# Side-chain requirements at a nanobody interface with a WD40 repeat protein

The target was a WD40 repeat domain-containing protein from Actinomycetes, or possibly one domain of it: DNTRILTGSNDNTARIWDATTGQPIHQLTGHTGWVRSVAWSPDNTRILTGSNDNTARIWDATTRKLLRRLPRSASTVNALTWSPDNTRILTGSNDNTARIWDATTGQPIHQLTGHT

The starting binder was a 125-residue nanobody: QVQLVETGGGLVQAGGSLRLSCAASGRTLSILVMAWFRQAPGTEREFVALIFRSGNAIYADSVKGRFVISRDNDKNMAYLQMNSLKSEDTAIYYCGAVVRGSSIDVGNPGDYDYWGQGTQVTVSS

In silico complex, binder last:
Amino acid sequence: DNTRILTGSNDNTARIWDATTGQPIHQLTGHTGWVRSVAWSPDNTRILTGSNDNTARIWDATTRKLLRRLPRSASTVNALTWSPDNTRILTGSNDNTARIWDATTGQPIHQLTGHT
Amino acid sequence: QVQLVETGGGLVQAGGSLRLSCAASGRTLSILVMAWFRQAPGTEREFVALIFRSGNAIYADSVKGRFVISRDNDKNMAYLQMNSLKSEDTAIYYCGAVVRGSSIDVGNPGDYDYWGQGTQVTVSS
């Protein structure tokens, strides 16, 4: 079974590495700003990326195709997590908002805003 | 069943160098990668560098060109050579290891199976 490592980069890509060989095996392109945060879904079928381009994106982990582009936030998307059942995602942004999204449709479910 | 111990921290002037060591013991043949993270007061633990058993390495952008990670598989050691140190490099440096997992987010401390106790690096101006 392959252990894989996911990285984000200031070249605006995310990359997948084989943990045993240390070789890069795939690259996810499409963001127009640094990829600041990355997350595998718990079932390892999808990848979530967050970027200085103010978007979060969901990718198919096998085909590496973009599945969803979440609506733009006001600032960098720098915090990402999946719900344990793979149905929801949480994004956090430098504008002190957190959002919960349906992971299949990309539709927003909740928004929480902190005061500044 | 892996223990990690960091050494080599200390006080150094800006522009200077330090070399950190991480000694692994226990079930060391199961280790896939070793990594360094750091944590400054009031911040989250952040990724610095990771090294594969093969010797290939991944670096955080903030340290590329200044830090070099290496490992000695026979001695179960990882090293972090830190050059051209800046005041913003001041932090507690932690050695981490992954022994298994199907998918690892490099910058997520929760994806690492074992951690050392940390060693303080202080860079004075």

In the starting model, the binder's CDR3 paired backbone to backbone with the target strand R4–L6 and reached target W40 and N44. CDR2 covered a patch formed by target I5, W17, A19 and G22, while CDR1 rested against target T3 and I5. Numbering is sequential along each chain and follows no antibody scheme.

All structures and changes in binding described here were predicted, not measured. Each mutant was compared with its parent, the best design up to that point, and only improvements were carried forward.

## The paired strand and its flanks

The first mutant, I104F+D105E, altered CDR3, where I104 lay against target I5 and D105 touched target A39 and hydrogen-bonded to the W40 backbone. The pair appeared to leave predicted affinity far lower. No reliable complex emerged; the larger side chains may have disturbed the strand pairing, although their effects could not be separated.

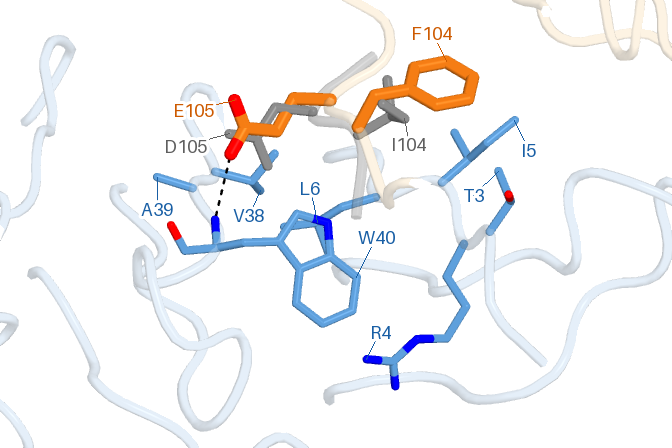
I104F+D105E beside target I5, A39 and W40, with old side chains gray, new ones orange and target residues blue. In every panel, a dashed line is a polar contact in that particular model; the description keeps to bonds found in a majority of the models.

L32F enlarged a CDR1 leucine that rested on target T3. The modeling suggested that it greatly loosened binding relative to the parent. The binder could not be placed with confidence, perhaps because the ring lacked room.

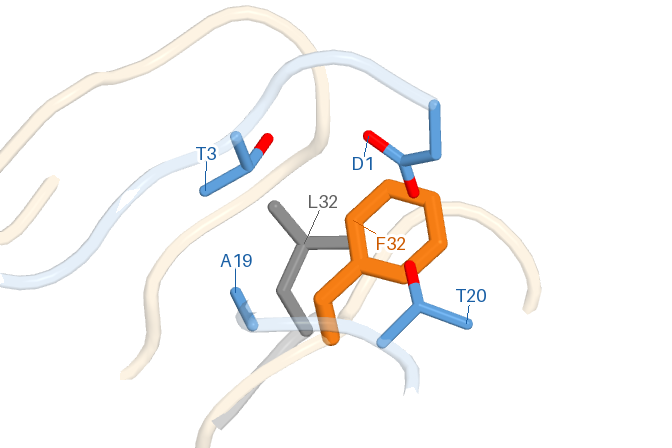
L32F near target T3 and A19.

L50H+I58V changed two CDR2 residues, L50 against target I5 and I58 against target T7 and W17. This mutant was predicted to perform far worse than the parent. Its position was uncertain, and a polar histidine beside the hydrophobic target I5 was one possible cause.

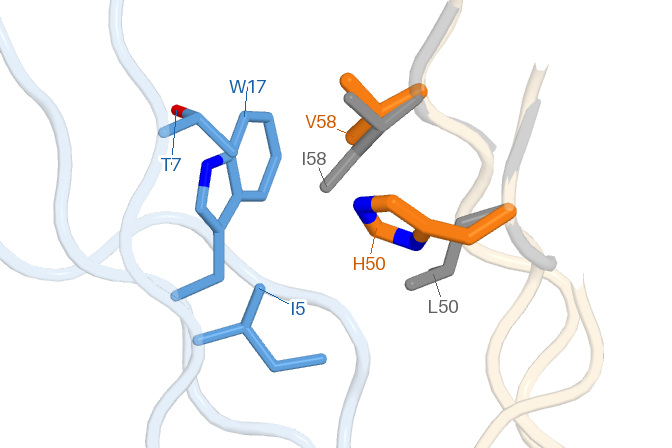
L50H+I58V near target I5, T7 and W17.

## CDR2 and the surface around target W17

In S54N+I58F, the same isoleucine was replaced along with S54, which hydrogen-bonded to the backbone of target T21. The computed interaction benefited, and the mutant became the parent. N54 bonded to the backbones of both target T21 and G22, F58 touched target T7 but not W17, and framework D61 gained contact with target W34. The longer reach of the amide may have contributed.

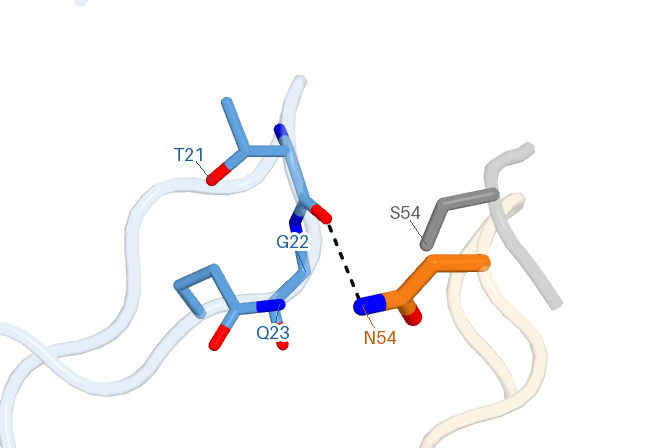
S54N beside target T21 and G22.

F58A+D105S removed that ring from target T7 and shortened the aspartate beside target A39 and W40. In predicted binding, the mutant was superior to the parent and replaced it. A58 only grazed target T7, S105 kept the bond to the target W40 backbone, and binder D61 formed a salt bridge with target R36. Bulk at position 58 thus seemed dispensable, though neither mutation could be credited alone.

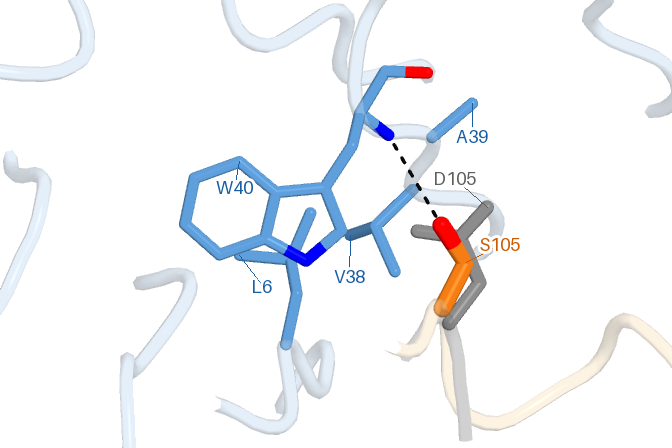
D105S beside target A39 and W40.

F52L+N56R exchanged F52, which spanned target I5, W17, A19 and G22, and N56, which bonded to the target G22 backbone. Together they seemed to leave modeled affinity lower. R56 kept the bond and reached target W17, but L52 retained only target G22, suggesting that leucine covered the patch too sparsely.

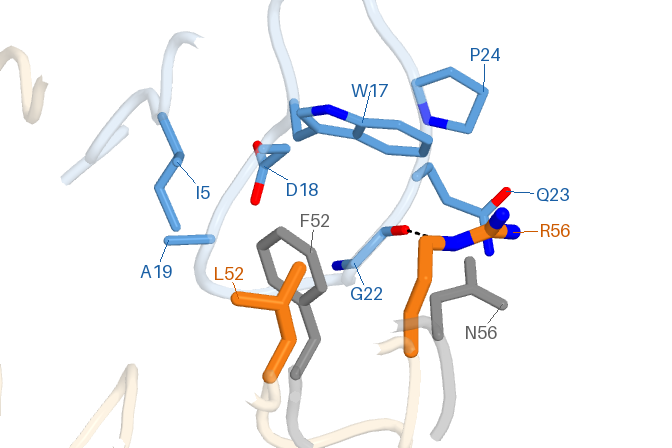
F52L+N56R among target I5, W17, A19 and G22.

F52Y added only a hydroxyl to the ring covering that patch. The calculation indicated much looser binding than the parent's. No dependable arrangement was found, possibly because the largely nonpolar site offered the hydroxyl neither space nor a partner.

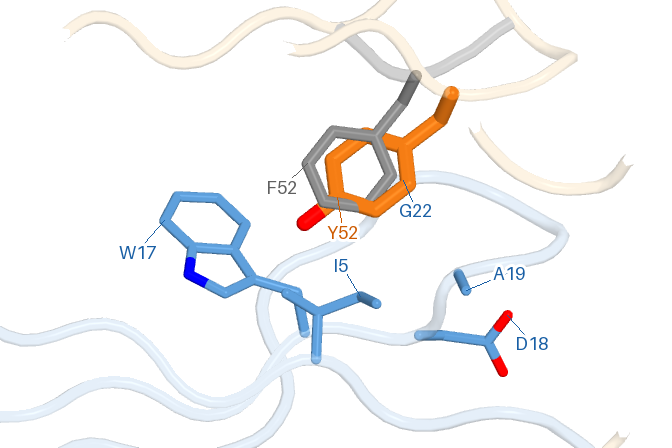
F52Y among target I5, W17 and A19.

## CDR3 and the target's N-terminal segment

L32I+S102V altered L32, by then touching target T3 and A19, and S102, which hydrogen-bonded to target N44 and paired with target R4. The mutant performed worse than the parent in the prediction. The backbone pairing survived and binder K64 gained a bond to target N10, but I32 lost target T3 and V102, lacking a hydroxyl, lost target N44. Either loss could have mattered.

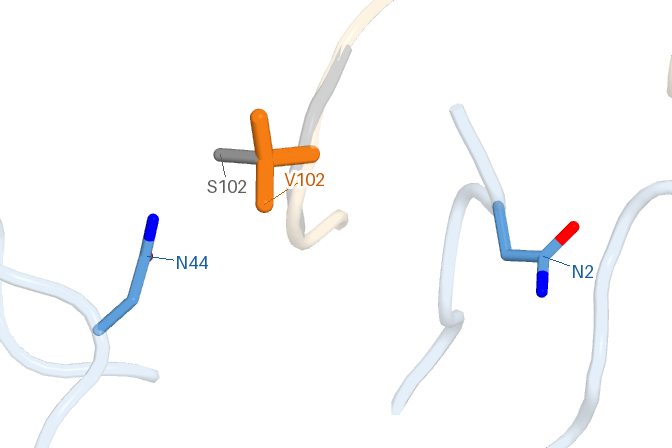
S102V near target N2 and N44.

L50T+I104L replaced L50, now only brushing target I5, and I104, which contacted target T3 and I5 from within the paired strand. The predicted interaction suffered severely. Without a trustworthy complex the cause remained open, although leucine lacks the β-branching that favors an extended backbone.

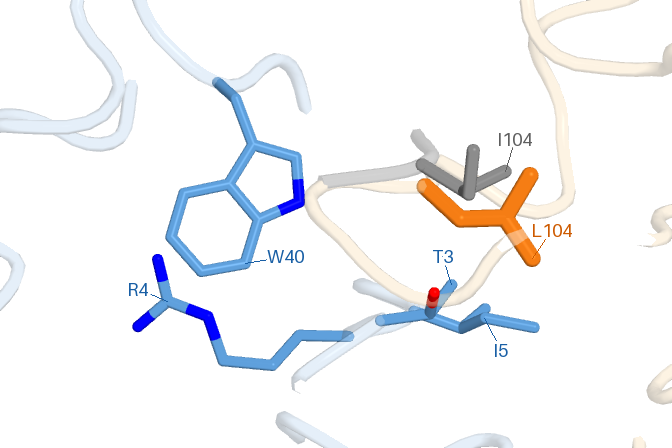
I104L near target T3, R4 and I5.

G101F+I104V shortened the same isoleucine and added a ring at G101, whose backbone bonded to target T3. The mutant was expected to be inferior to the parent in binding. Both positions kept their backbone bonds, F101 reached target N2, and binder K64 bonded to target N10, while V104 touched target I5 but no longer T3. Reduced packing or the loss of glycine's flexibility may have outweighed the gains.

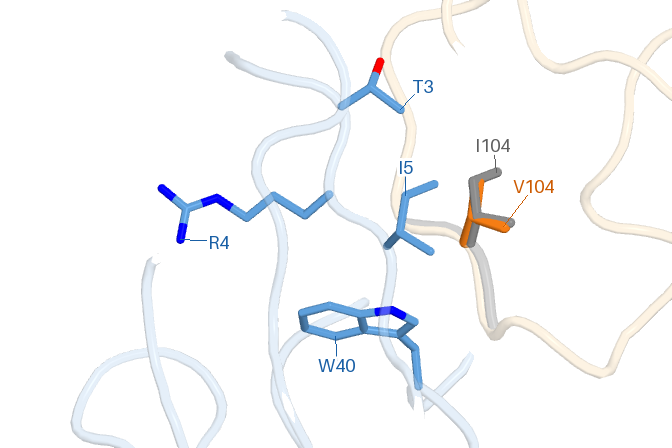
I104V near target T3, I5 and W40.

S103R lengthened a serine that lay against target W40 and N44. This single mutation appeared to leave predicted affinity far higher, and it was carried forward. R103 kept both contacts, formed a salt bridge with target D1, bonded to the target N2 backbone and lay along target R4. Elsewhere, binder N56 gained contact with target W17. Arginine's reach and charge presumably outweighed both the nearby positive charge of target R4 and the loss of the bond between binder S102 and target N44.

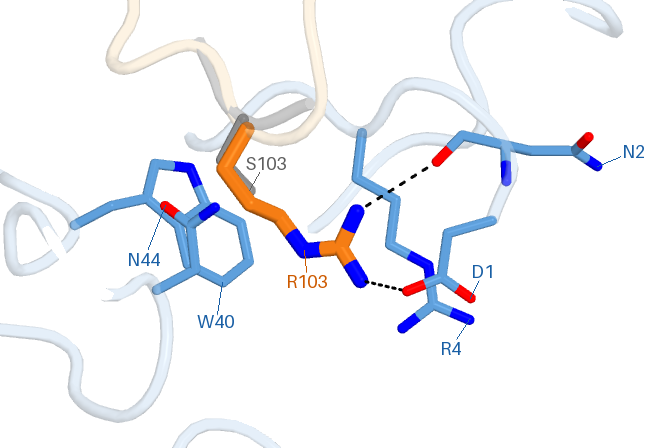
S103R among target D1, N2, R4, W40 and N44.

I104H placed an imidazole at the position that touched target I5 and bonded through its backbone to target R4, L6 and W40. The modeled complex suggested greatly loosened binding. H104 lost target I5 and L6, and the binder's polar links to target N2 and R36 disappeared, as did the S105 bond to target W40. A poor fit here seemed to unsettle the wider interface.

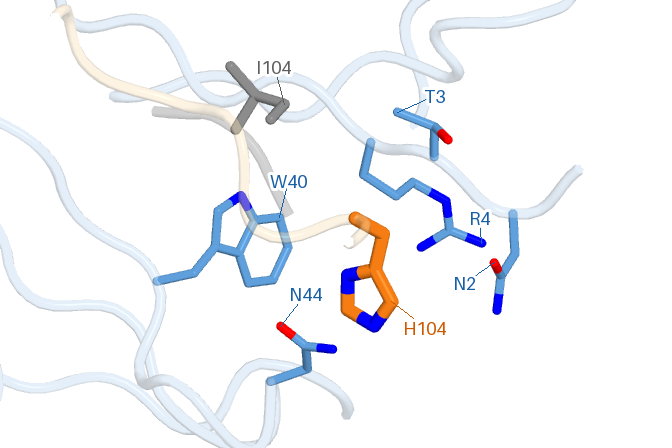
I104H near target T3, R4 and W40.

## The contacts around target W40

G101N+S105M enlarged two small residues, which hydrogen-bonded to target T3 and the target W40 backbone, respectively. The mutant was computed to perform far worse than the parent. No convincing binding mode was obtained, so crowding at either position remained a conjecture.

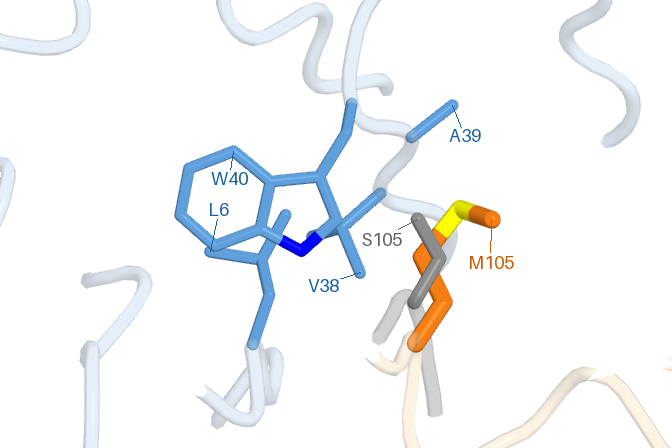
S105M near target V38, A39 and W40.

F52I+R103T removed both the ring over target W17 and the arginine that extended past target W40 to D1. The modeled interaction suffered greatly. T103 touched target W40 and bonded to target N44 but lost D1, N2 and R4. Binder I52 and N56 both lacked contact with target W17, and binder V106 stopped packing against target L6. Both shortened side chains probably contributed.

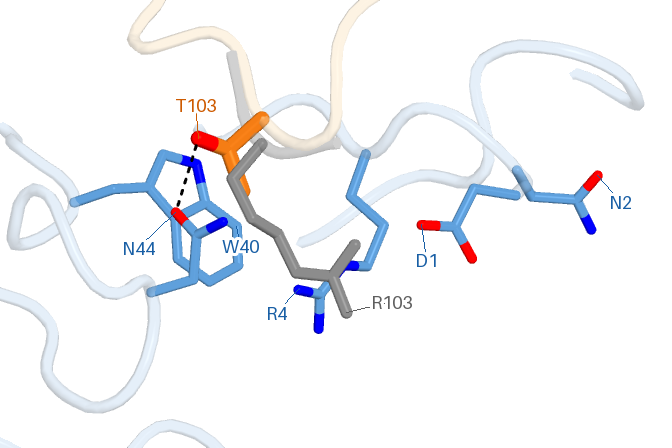
R103T among target D1, R4, W40 and N44.

S105Y exchanged the serine bonded to the target W40 backbone for a large aromatic residue. In predicted binding, it made the nanobody far inferior to the parent. Y105 met target V38 but gave up the hydrogen bond, while binder N56 and V106 lost their packing against target W17 and L6, respectively. The site seemed better suited to a short polar group.

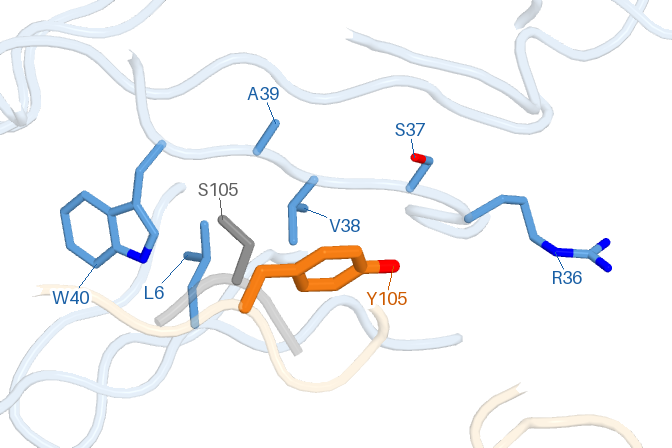
S105Y near target L6, V38 and W40.

I104W+S105G enlarged the residue against target I5 and removed the serine side chain beside target W40. The combination seemed to leave computed affinity much lower. The complex could not be modeled reliably; an oversized indole or a more flexible backbone might have disrupted the paired strand.

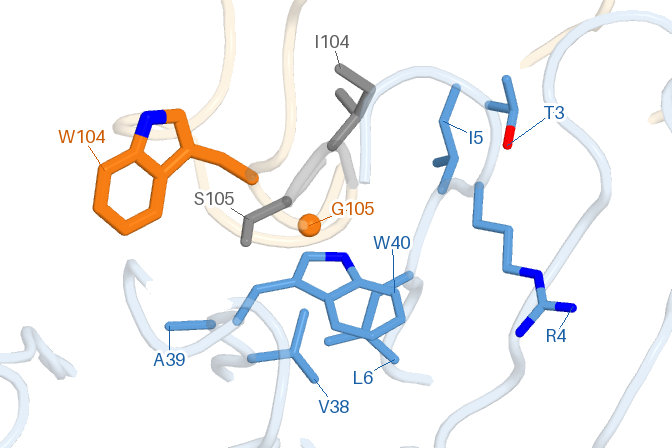
I104W+S105G near target R4, I5, L6 and W40.

## The patch around target I5 and A19

V33A trimmed a CDR1 valine that touched target I5. The model suggested essentially unchanged binding, and the parent was retained. A33 scarcely reached target I5, but binder L50 now packed against it, which may have compensated.

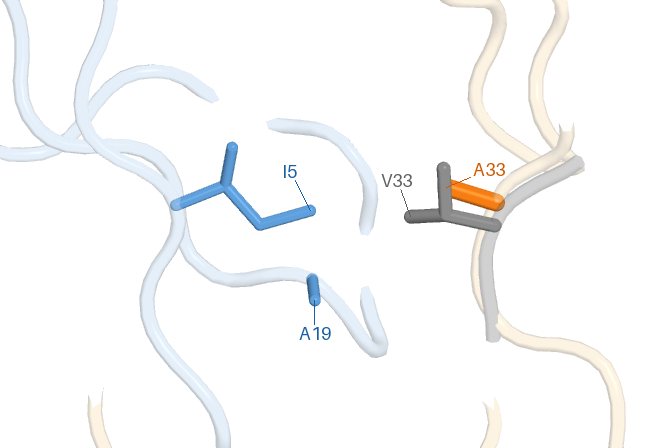
V33A near target I5 and A19.

F52N put a small amide in place of the ring spanning target I5, W17, A19 and G22. The mutant was predicted to perform far worse than the parent. N52 only skimmed target A19 and G22, while binder L32 lost target A19 and binder N54 lost target G22. The phenyl ring thus appeared both to cover the patch and to steady its neighbors.

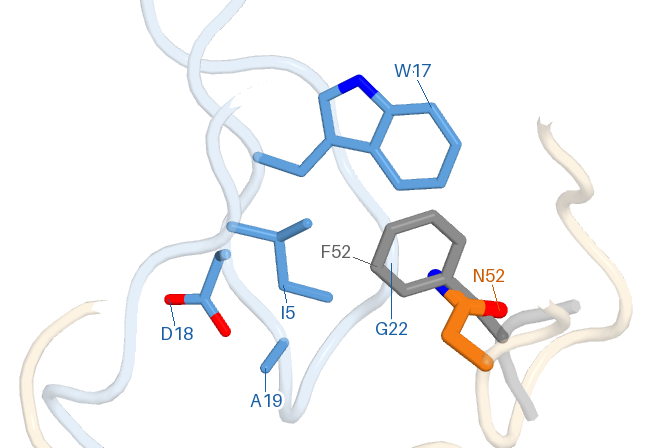
F52N among target I5, W17, A19 and G22.

## The interface as a whole

The best design carried S54N+I58A+S103R+D105S, had a confidently modeled interface, and was predicted to bind far better than the starting nanobody: QVQLVETGGGLVQAGGSLRLSCAASGRTLSILVMAWFRQAPGTEREFVALIFRNGNAAYADSVKGRFVISRDNDKNMAYLQMNSLKSEDTAIYYCGAVVRGSRISVGNPGDYDYWGQGTQVTVSS

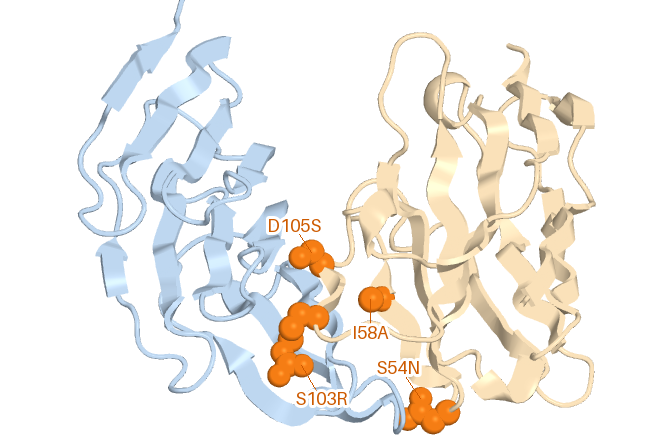
The final complex, with the target pale blue, the binder pale orange and side chains that differ from the start as orange spheres.

The predictions favored a binder whose CDR3 paired with target R4–L6 through the backbones of S102, I104 and V106. Within that loop they preferred arginine at 103, long enough to reach target D1, isoleucine at 104 against target I5, and a small polar residue at 105 to bond with the target W40 backbone. In CDR2 they favored phenylalanine at 52 over the patch around target W17, accompanied by asparagines at 54 and 56 that bonded to the target backbone at T21 and G22. Framework D61 supplied a salt bridge to target R36, and binder positions 33 and 58 tolerated alanine.

On the evidence of single mutations, the predictions disfavored tyrosine or asparagine at 52, phenylalanine at 32, histidine at 104 and tyrosine at 105. Every other replacement of binder F52 or I104, and those of L50, G101 and S102, also accompanied weaker predicted binding, but these came in pairs and their individual costs remained unresolved.